The target is a DUF3783 domain-containing protein from Eubacteriales, possibly a single domain of it, and the binder is a 72-residue minibinder.

Target sequence: MALVLYHVEDAAKEKQLSALCRELHLTARRLTNADRDRAVAALCGEKVNANVQKAPAGYKLPEVLIFSGFAGEMLDVFLAAYKKAGIAPIPLKAVHTEYNNKWSLYTLCEELRREHAAMLLRGSFGK

Starting design: SEEDEEFVRELFEMFGPKSRTFRDFLRSENKDIIDEIFRRGGDPFENFKSLPPSDRRKVVKAVKRYADLQDV

Predicted structure:
Amino acid sequence: MALVLYHVEDAAKEKQLSALCRELHLTARRLTNADRDRAVAALCGEKVNANVQKAPAGYKLPEVLIFSGFAGEMLDVFLAAYKKAGIAPIPLKAVHTEYNNKWSLYTLCEELRREHAAMLLRGSFGK
Amino acid sequence: SEEDEEFVRELFEMFGPKSRTFRDFLRSENKDIIDEIFRRGGDPFENFKSLPPSDRRKVVKAVKRYADLQDV
């Protein structure tokens, strides 16, 4: 089952994202800061026995998209439709894989933030 | 092609051995190939260049998919 996990800070963006997912027949699942210490696999509805790294006190989730159960070109279709819809970008995006099952949402977001910062420093990647 | 190989080099330099999300994405599609590329004591780009052509094409495809995911 294809699932889009999201945390967005703007209600209008959330409406646009939910409408896009509905149009594409994708299940959208809202993430809140309460999810920061949950394993990625658990957020995707899978059973997991993991002791994950917890976020520091006061941690605020960044905007993020996580794609689970996308087969074939479904991810490519979503990304193209997102761009066509004119929804403001969410830079932090990941695919749920067997390799991040046991990461906390916090750990995943911080790895994505580090990658995004590296992209910005290179400049050539974003342009 | 030369353009594709340069693109792979740029992403490897940008994300390289320190990006777990990049490597794990690539591994989810081509584990054994990616483990060979990122083996200890080697240069990932040179290891990529040493792959058979069919394996190189798989890596290029995966790197392009990751770049598309990250809005490149």

The binder's helix 1 lies against target M119, R122 and F125. Helix 2 runs past target W103, Y99 and V95, while helix 5 reaches target F67, L75 and K93. Between them, binder S19, T21, F22 and Y66 hydrogen-bond to target E115. Every structure and every effect on binding here is computed rather than measured.

## Design 1

How would you sum up the effect of R27→K on binding?

Prediction: essentially unaltered binding. In helix 2, lysine rests against target Y99 just as arginine does, so either long, positive side chain seems to serve. The starting design remains the running best.

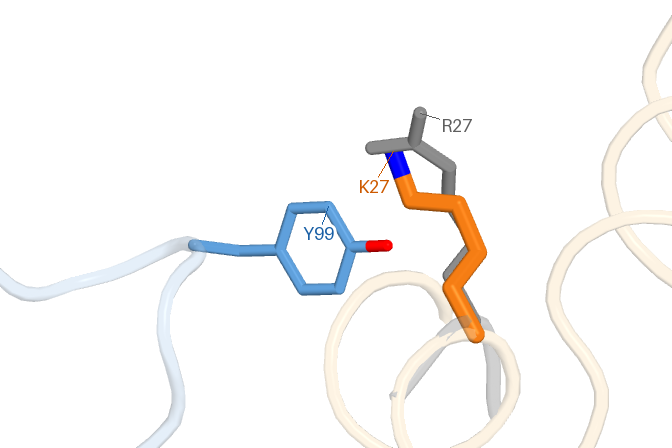
R27→K beside target Y99, with the old side chain gray, the new one orange and target residues blue. Dashes in these pictures mark polar contacts in a single prediction; the text follows the consensus of the predictions, so the two can differ.

## Design 2

What does L69→V do to affinity?

Prediction: nothing meaningful. In helix 5, the shorter valine keeps target F67 and picks up V95, but gives up L75 and K93. Binder Q70 makes a new backbone hydrogen bond to target K93, while binder D71 loses its salt bridge there. The exchanges may cancel, and leucine stays.

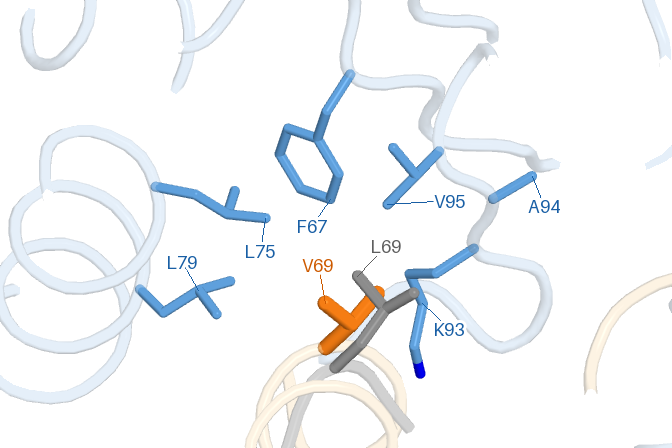
L69→V among target F67, L75, K93 and V95.

## Design 3

Can you explain what Y66→F does to binding?

Prediction: it impairs binding. The helix 5 ring still touches target E115, but without a hydroxyl it cannot hydrogen-bond to it. Binder Q70 also loses its bond to the backbone of target K93. A carboxylate in an interface probably needs such a donor, and tyrosine stays.

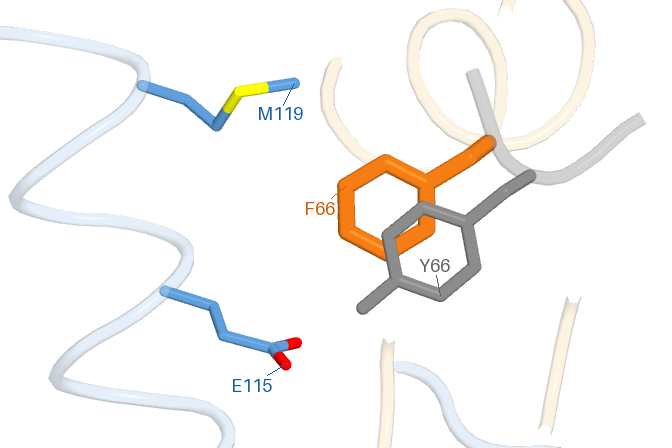
Y66→F near target E115 and M119.

## Design 4

True or false: the G16→S design and the running best bind about equally?

Prediction: false; the new design binds better. Neither residue makes a lasting contact with the target, so contacts do not explain this. Serine, being less flexible than glycine, might steady the loop between helices 1 and 2. This design becomes the running best.

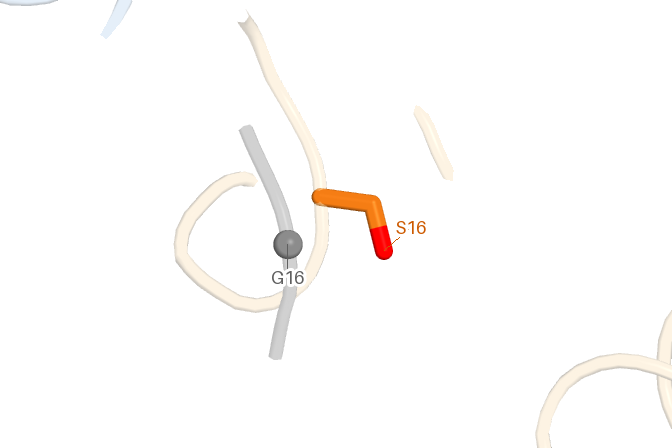
G16→S, with no target residue close enough to be shown.

## Design 5

Could you tell me whether F22→S binds more tightly or more loosely than the running best?

Prediction: far more loosely. Serine keeps the backbone hydrogen bond from helix 2 to target E115 and even adds one from its side chain. However, binder F15 comes away from target E115 and M119, and binder E13 loses its backbone bond to target R122. The ring may brace the binder's own fold, and it stays.

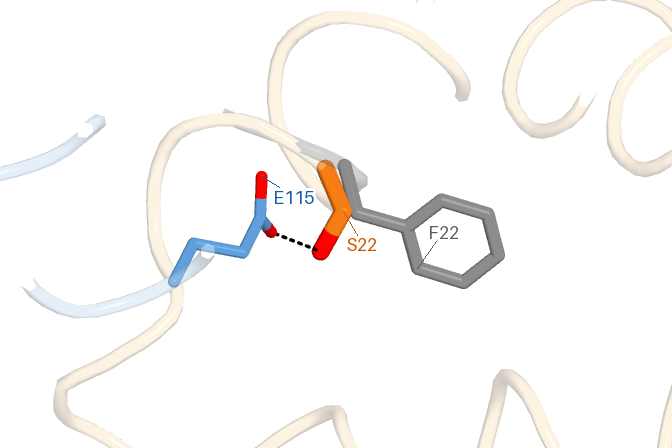
F22→S beside target E115.

## Design 6

What follows from L69→I?

Prediction: about the same binding. Isoleucine holds target F67 and touches L75 instead of L79, while the backbone bond to target K93 passes to binder Q70. As with valine, this helix 5 position seems to accept another branched hydrocarbon. The running best is unchanged.

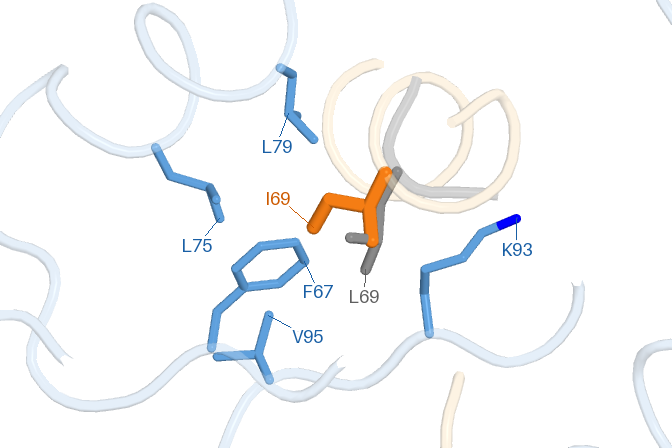
L69→I among target F67, L75, L79 and K93.

## Design 7

What happens to affinity with T21→D?

Prediction: it falls. In helix 2, threonine touches target W103 and L112 and hydrogen-bonds to E115. Aspartate keeps L112 and bonds to E115 through its backbone, but loses W103 and brings a negative charge close to E115. Repulsion in a partly nonpolar pocket is a likely cost, and the replacement is dropped.

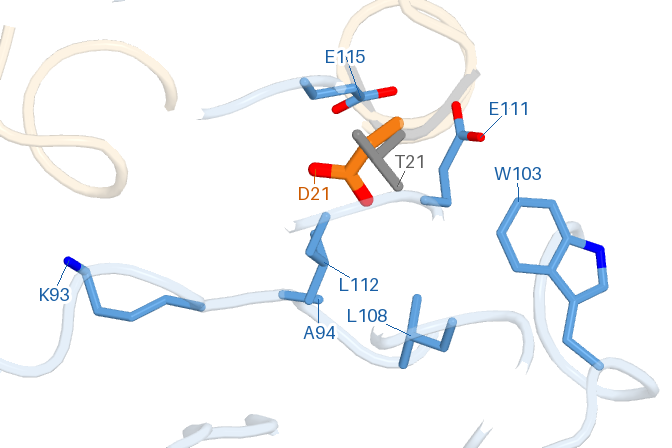
T21→D among target W103, L112 and E115.

## Design 8

How does R20→Y affect binding?

Prediction: it impairs binding severely. Tyrosine lies against target W103 as arginine does at the start of helix 2, but binder T21 loses that tryptophan and binder E13 loses its backbone bond to target R122. Arginine's positive charge may suit the indole ring and nearby target E111 better than a neutral ring does. Arginine stays.

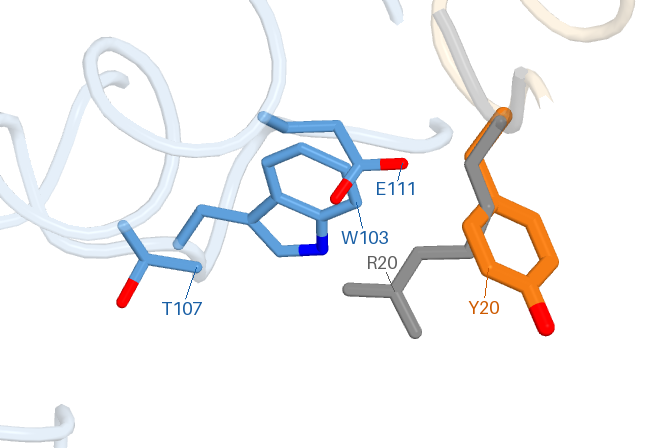
R20→Y near target W103, T107 and E111.

## Design 9

True or false: T21→A + R27→N + R65→Q binds about as well as the running best?

Prediction: false; it binds far worse. Alanine loses target W103 and the hydrogen bond to E115, only grazing E111, L112 and E115. Asparagine still meets target Y99, but glutamine in helix 5 gives up arginine's salt bridge to target D76. An underfilled pocket and a missing charge pair could both matter, and we cannot separate them. None is kept.

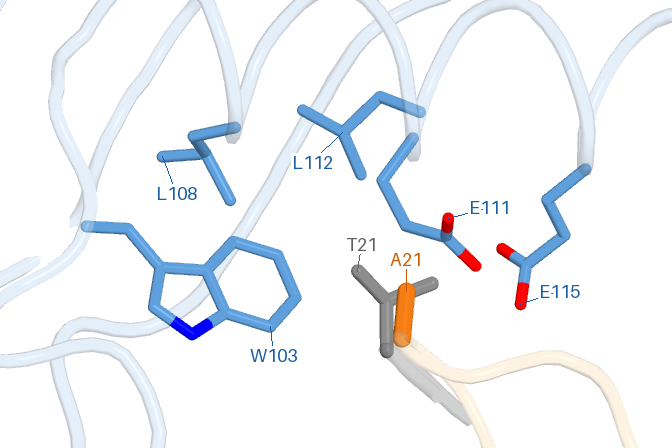
T21→A among target W103, E111, L112 and E115.

## Design 10

Would you say D24→Y binds more tightly or more loosely than the running best?

Prediction: more loosely. Aspartate in helix 2 touches target Y99, and tyrosine touches both Y99 and W103. The contacts do not explain the decline, which cautions us against equating more touching with a better fit. Aspartate stays.

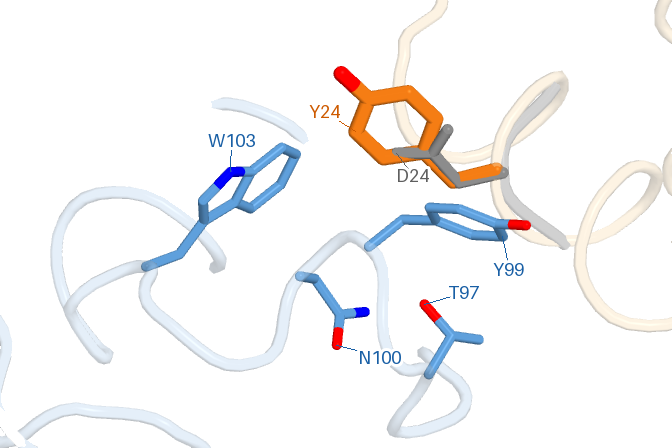
D24→Y beside target Y99 and W103.

## Design 11

How would you summarise S19→T + R20→H + Q70→L?

Prediction: greatly reduced binding. In the running best, loop residue S19 hydrogen-bonds to target E115, R20 lies on target W103, and Q70 bonds to the backbone of target K93. With all three replaced, the binder cannot be placed reliably, so we can neither read new contacts nor blame one replacement. All are dropped.

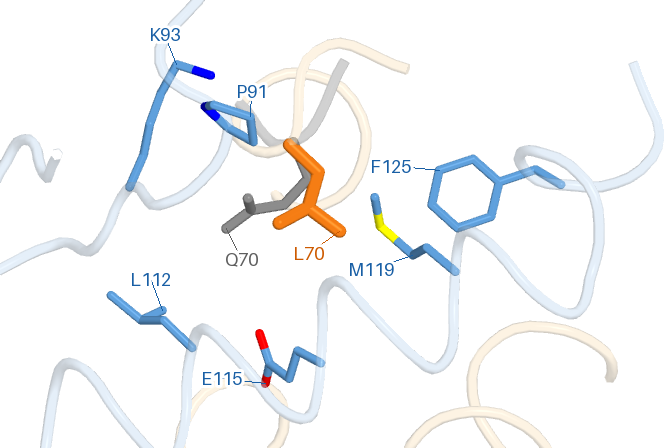
Q70→L near target P91, K93 and M119.

## Design 12

What does Y66→F do to affinity now that the binder carries S16?

Prediction: it lowers it sharply. The hydrogen bond to target E115 disappears again, and this time the ring scarcely reaches that glutamate. Binder F22 loses its backbone bond to E115 too, suggesting that the hydroxyl helps organise the surrounding network. Tyrosine stays.

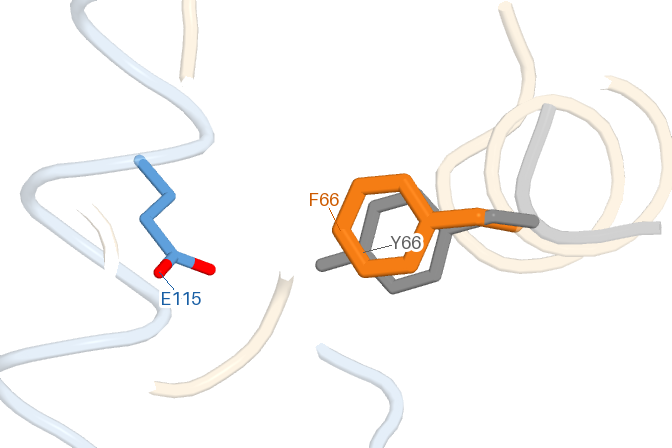
Y66→F beside target E115.

## Design 13

Can you say what E13→R does to binding?

Prediction: it enhances binding. Glutamate in helix 1 makes a salt bridge and a backbone hydrogen bond with target R122. Arginine instead donates a hydrogen bond to the backbone of R122. Its reach may make this worth more than a probably exposed salt bridge, despite the like charges. This design becomes the running best.

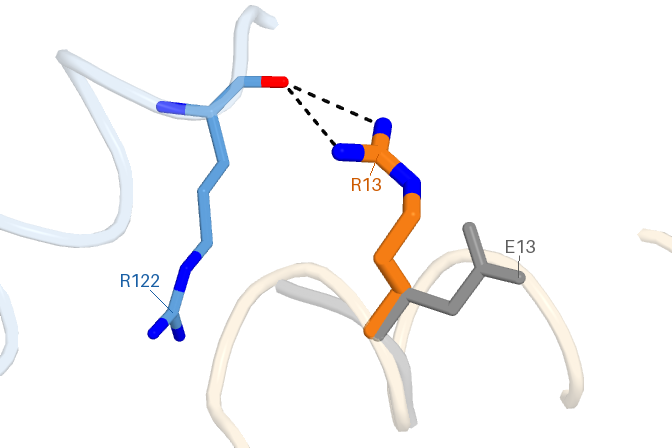
E13→R beside target R122.

## Design 14

True or false: R20→L and the running best bind about equally?

Prediction: false; the new design binds far worse. Arginine here touches target W103 and E111, with a backbone hydrogen bond to E111, whereas leucine keeps only W103. As with tyrosine, covering the tryptophan seems insufficient without arginine's shape and charge. Arginine stays.

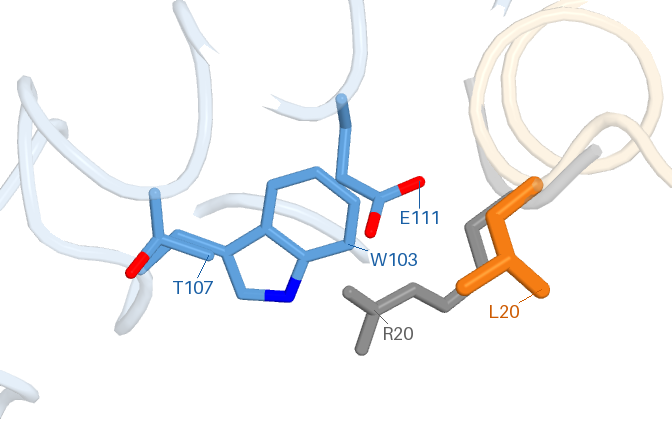
R20→L near target W103 and E111.

## Design 15

Could you tell me whether F15→L + R20→T + D24→G binds more tightly or more loosely?

Prediction: much more loosely. Three side chains shrink: F15, which meets target E115 and M119; R20, which meets W103 and E111; and D24, which meets Y99. No dependable arrangement of the complex emerges. Losing R20 could contribute, and glycine may loosen helix 2, but neither effect is isolated. The running best stands.

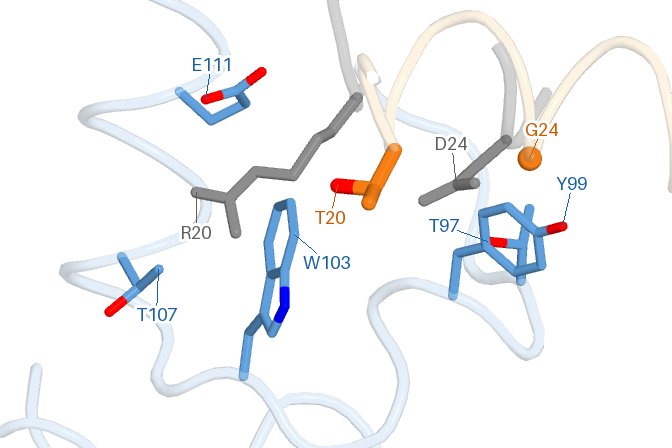
R20→T + D24→G near target Y99, W103 and E111.

## Design 16

What is the overall consequence of E10→D + Y66→F + D68→E?

Prediction: much reduced binding. D10 in helix 1 gains a salt bridge to target R122, while E68 in helix 5 keeps the bridge to target K83 and touches L79. But F66 cannot hydrogen-bond to target E115, and binder R13 loses its bond to target R122. Given its showing alone, Y66→F is a reasonable suspect, though the others may contribute. None is kept.

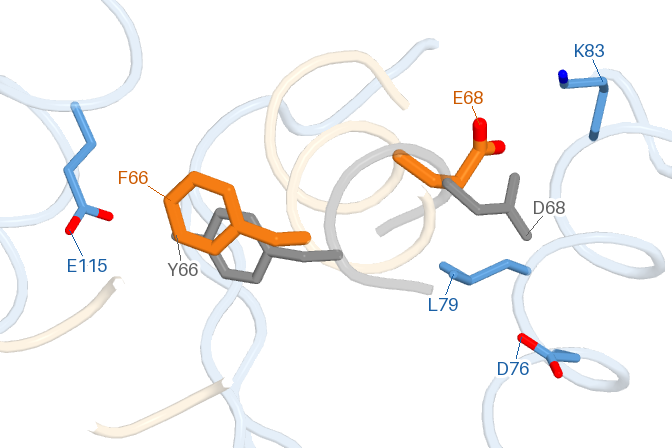
D68→E + Y66→F near target D76, L79, K83 and E115.

## Design 17

What does M14→I + T21→M + D68→N do to affinity?

Prediction: it raises it. I14 in helix 1 keeps target M119 and G123, adding F125 and a backbone hydrogen bond to R122. M21 gives up threonine's hydrogen bond but spreads across target W103, L108, E111, L112 and E115. N68 loses the salt bridge to target K83, yet turns a like-charge encounter with target D76 into a hydrogen bond.

Fuller nonpolar contact and less repulsion are plausible reasons, though no single replacement can take the credit. All three pass into the new running best.

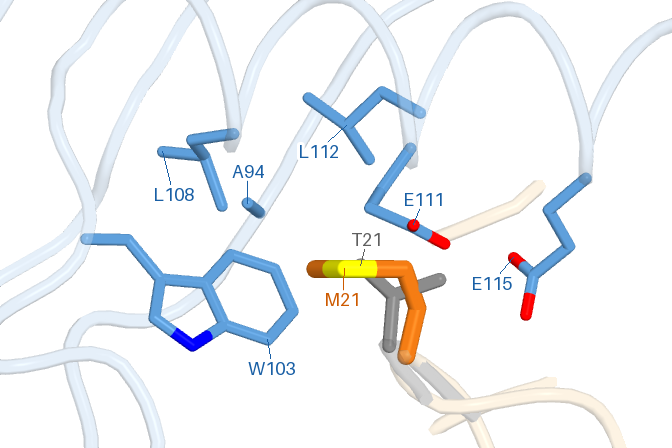
T21→M among target W103, L108, E111, L112 and E115.

## Design 18

How does F15→R affect binding?

Prediction: it impairs binding badly. Phenylalanine in helix 1 lies against target E115 and M119. Arginine keeps M119 and forms a salt bridge with E115, but binder R13, I14 and M21 lose their contacts with target R122, M119 and L108 respectively. The charge pair apparently cannot make up for the ring's fit, and phenylalanine stays.

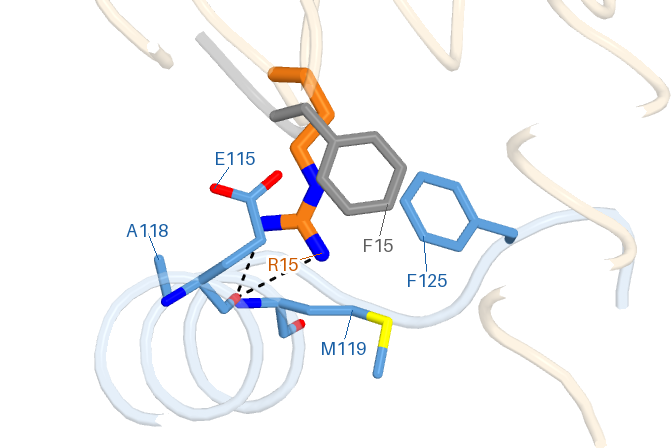
F15→R near target E115, A118, M119 and F125.

## Design 19

True or false: F15→E and the running best bind about equally?

Prediction: false; the new design binds far worse. Glutamate forms a salt bridge with target R122, but loses M119 and sits near the like charge of E115. The same neighbouring contacts vanish as with arginine. Since both charges fare poorly, losing the nonpolar ring is the likelier common cause. Phenylalanine stays.

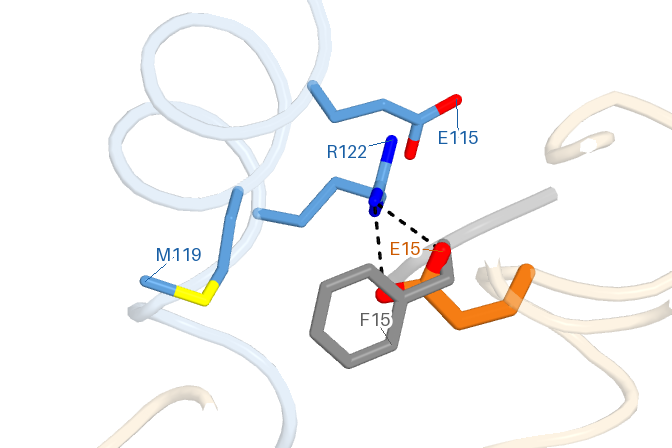
F15→E near target E115, M119 and R122.

## The overall best

Design 17 is the overall best, carrying E13→R + M14→I + G16→S + T21→M + D68→N. It is predicted to bind far better than the starting design, and its interface is modelled with confidence.

Final sequence: SEEDEEFVRELFRIFSPKSRMFRDFLRSENKDIIDEIFRRGGDPFENFKSLPPSDRRKVVKAVKRYANLQDV

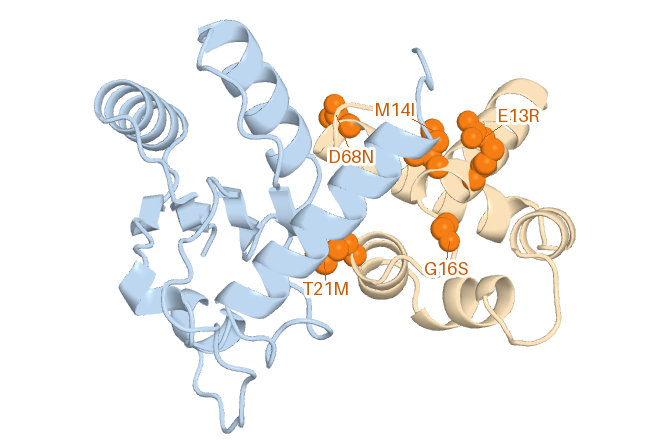
The whole final complex, with the target pale blue, the binder pale orange and side chains that differ from the start as orange spheres.

## What this target wants

The predictions favor a binder that surrounds target E115 with neutral hydrogen-bond donors: the side chains of S19 and Y66 and the backbone of F22. Around these, they favor the ring of F15 against target M119, the ring of F22 as a likely internal support, and R20 against target W103.

They also favor R13 reaching the backbone of target R122 and serine at loop position 16. Nonpolar I14 near target F125, M21 in the pocket lined by target W103, L108 and L112, and neutral N68 beside target D76 are favored as a set. There is latitude at binder position 27, for arginine or lysine, and at 69, for leucine, isoleucine or valine.

The predictions argue against either charge at binder position 15, tyrosine or leucine at 20, aspartate at 21, serine at 22, tyrosine at 24 and removing the hydroxyl at 66. An added salt bridge or hydrogen bond is not expected to help if it unsettles the contacts around it.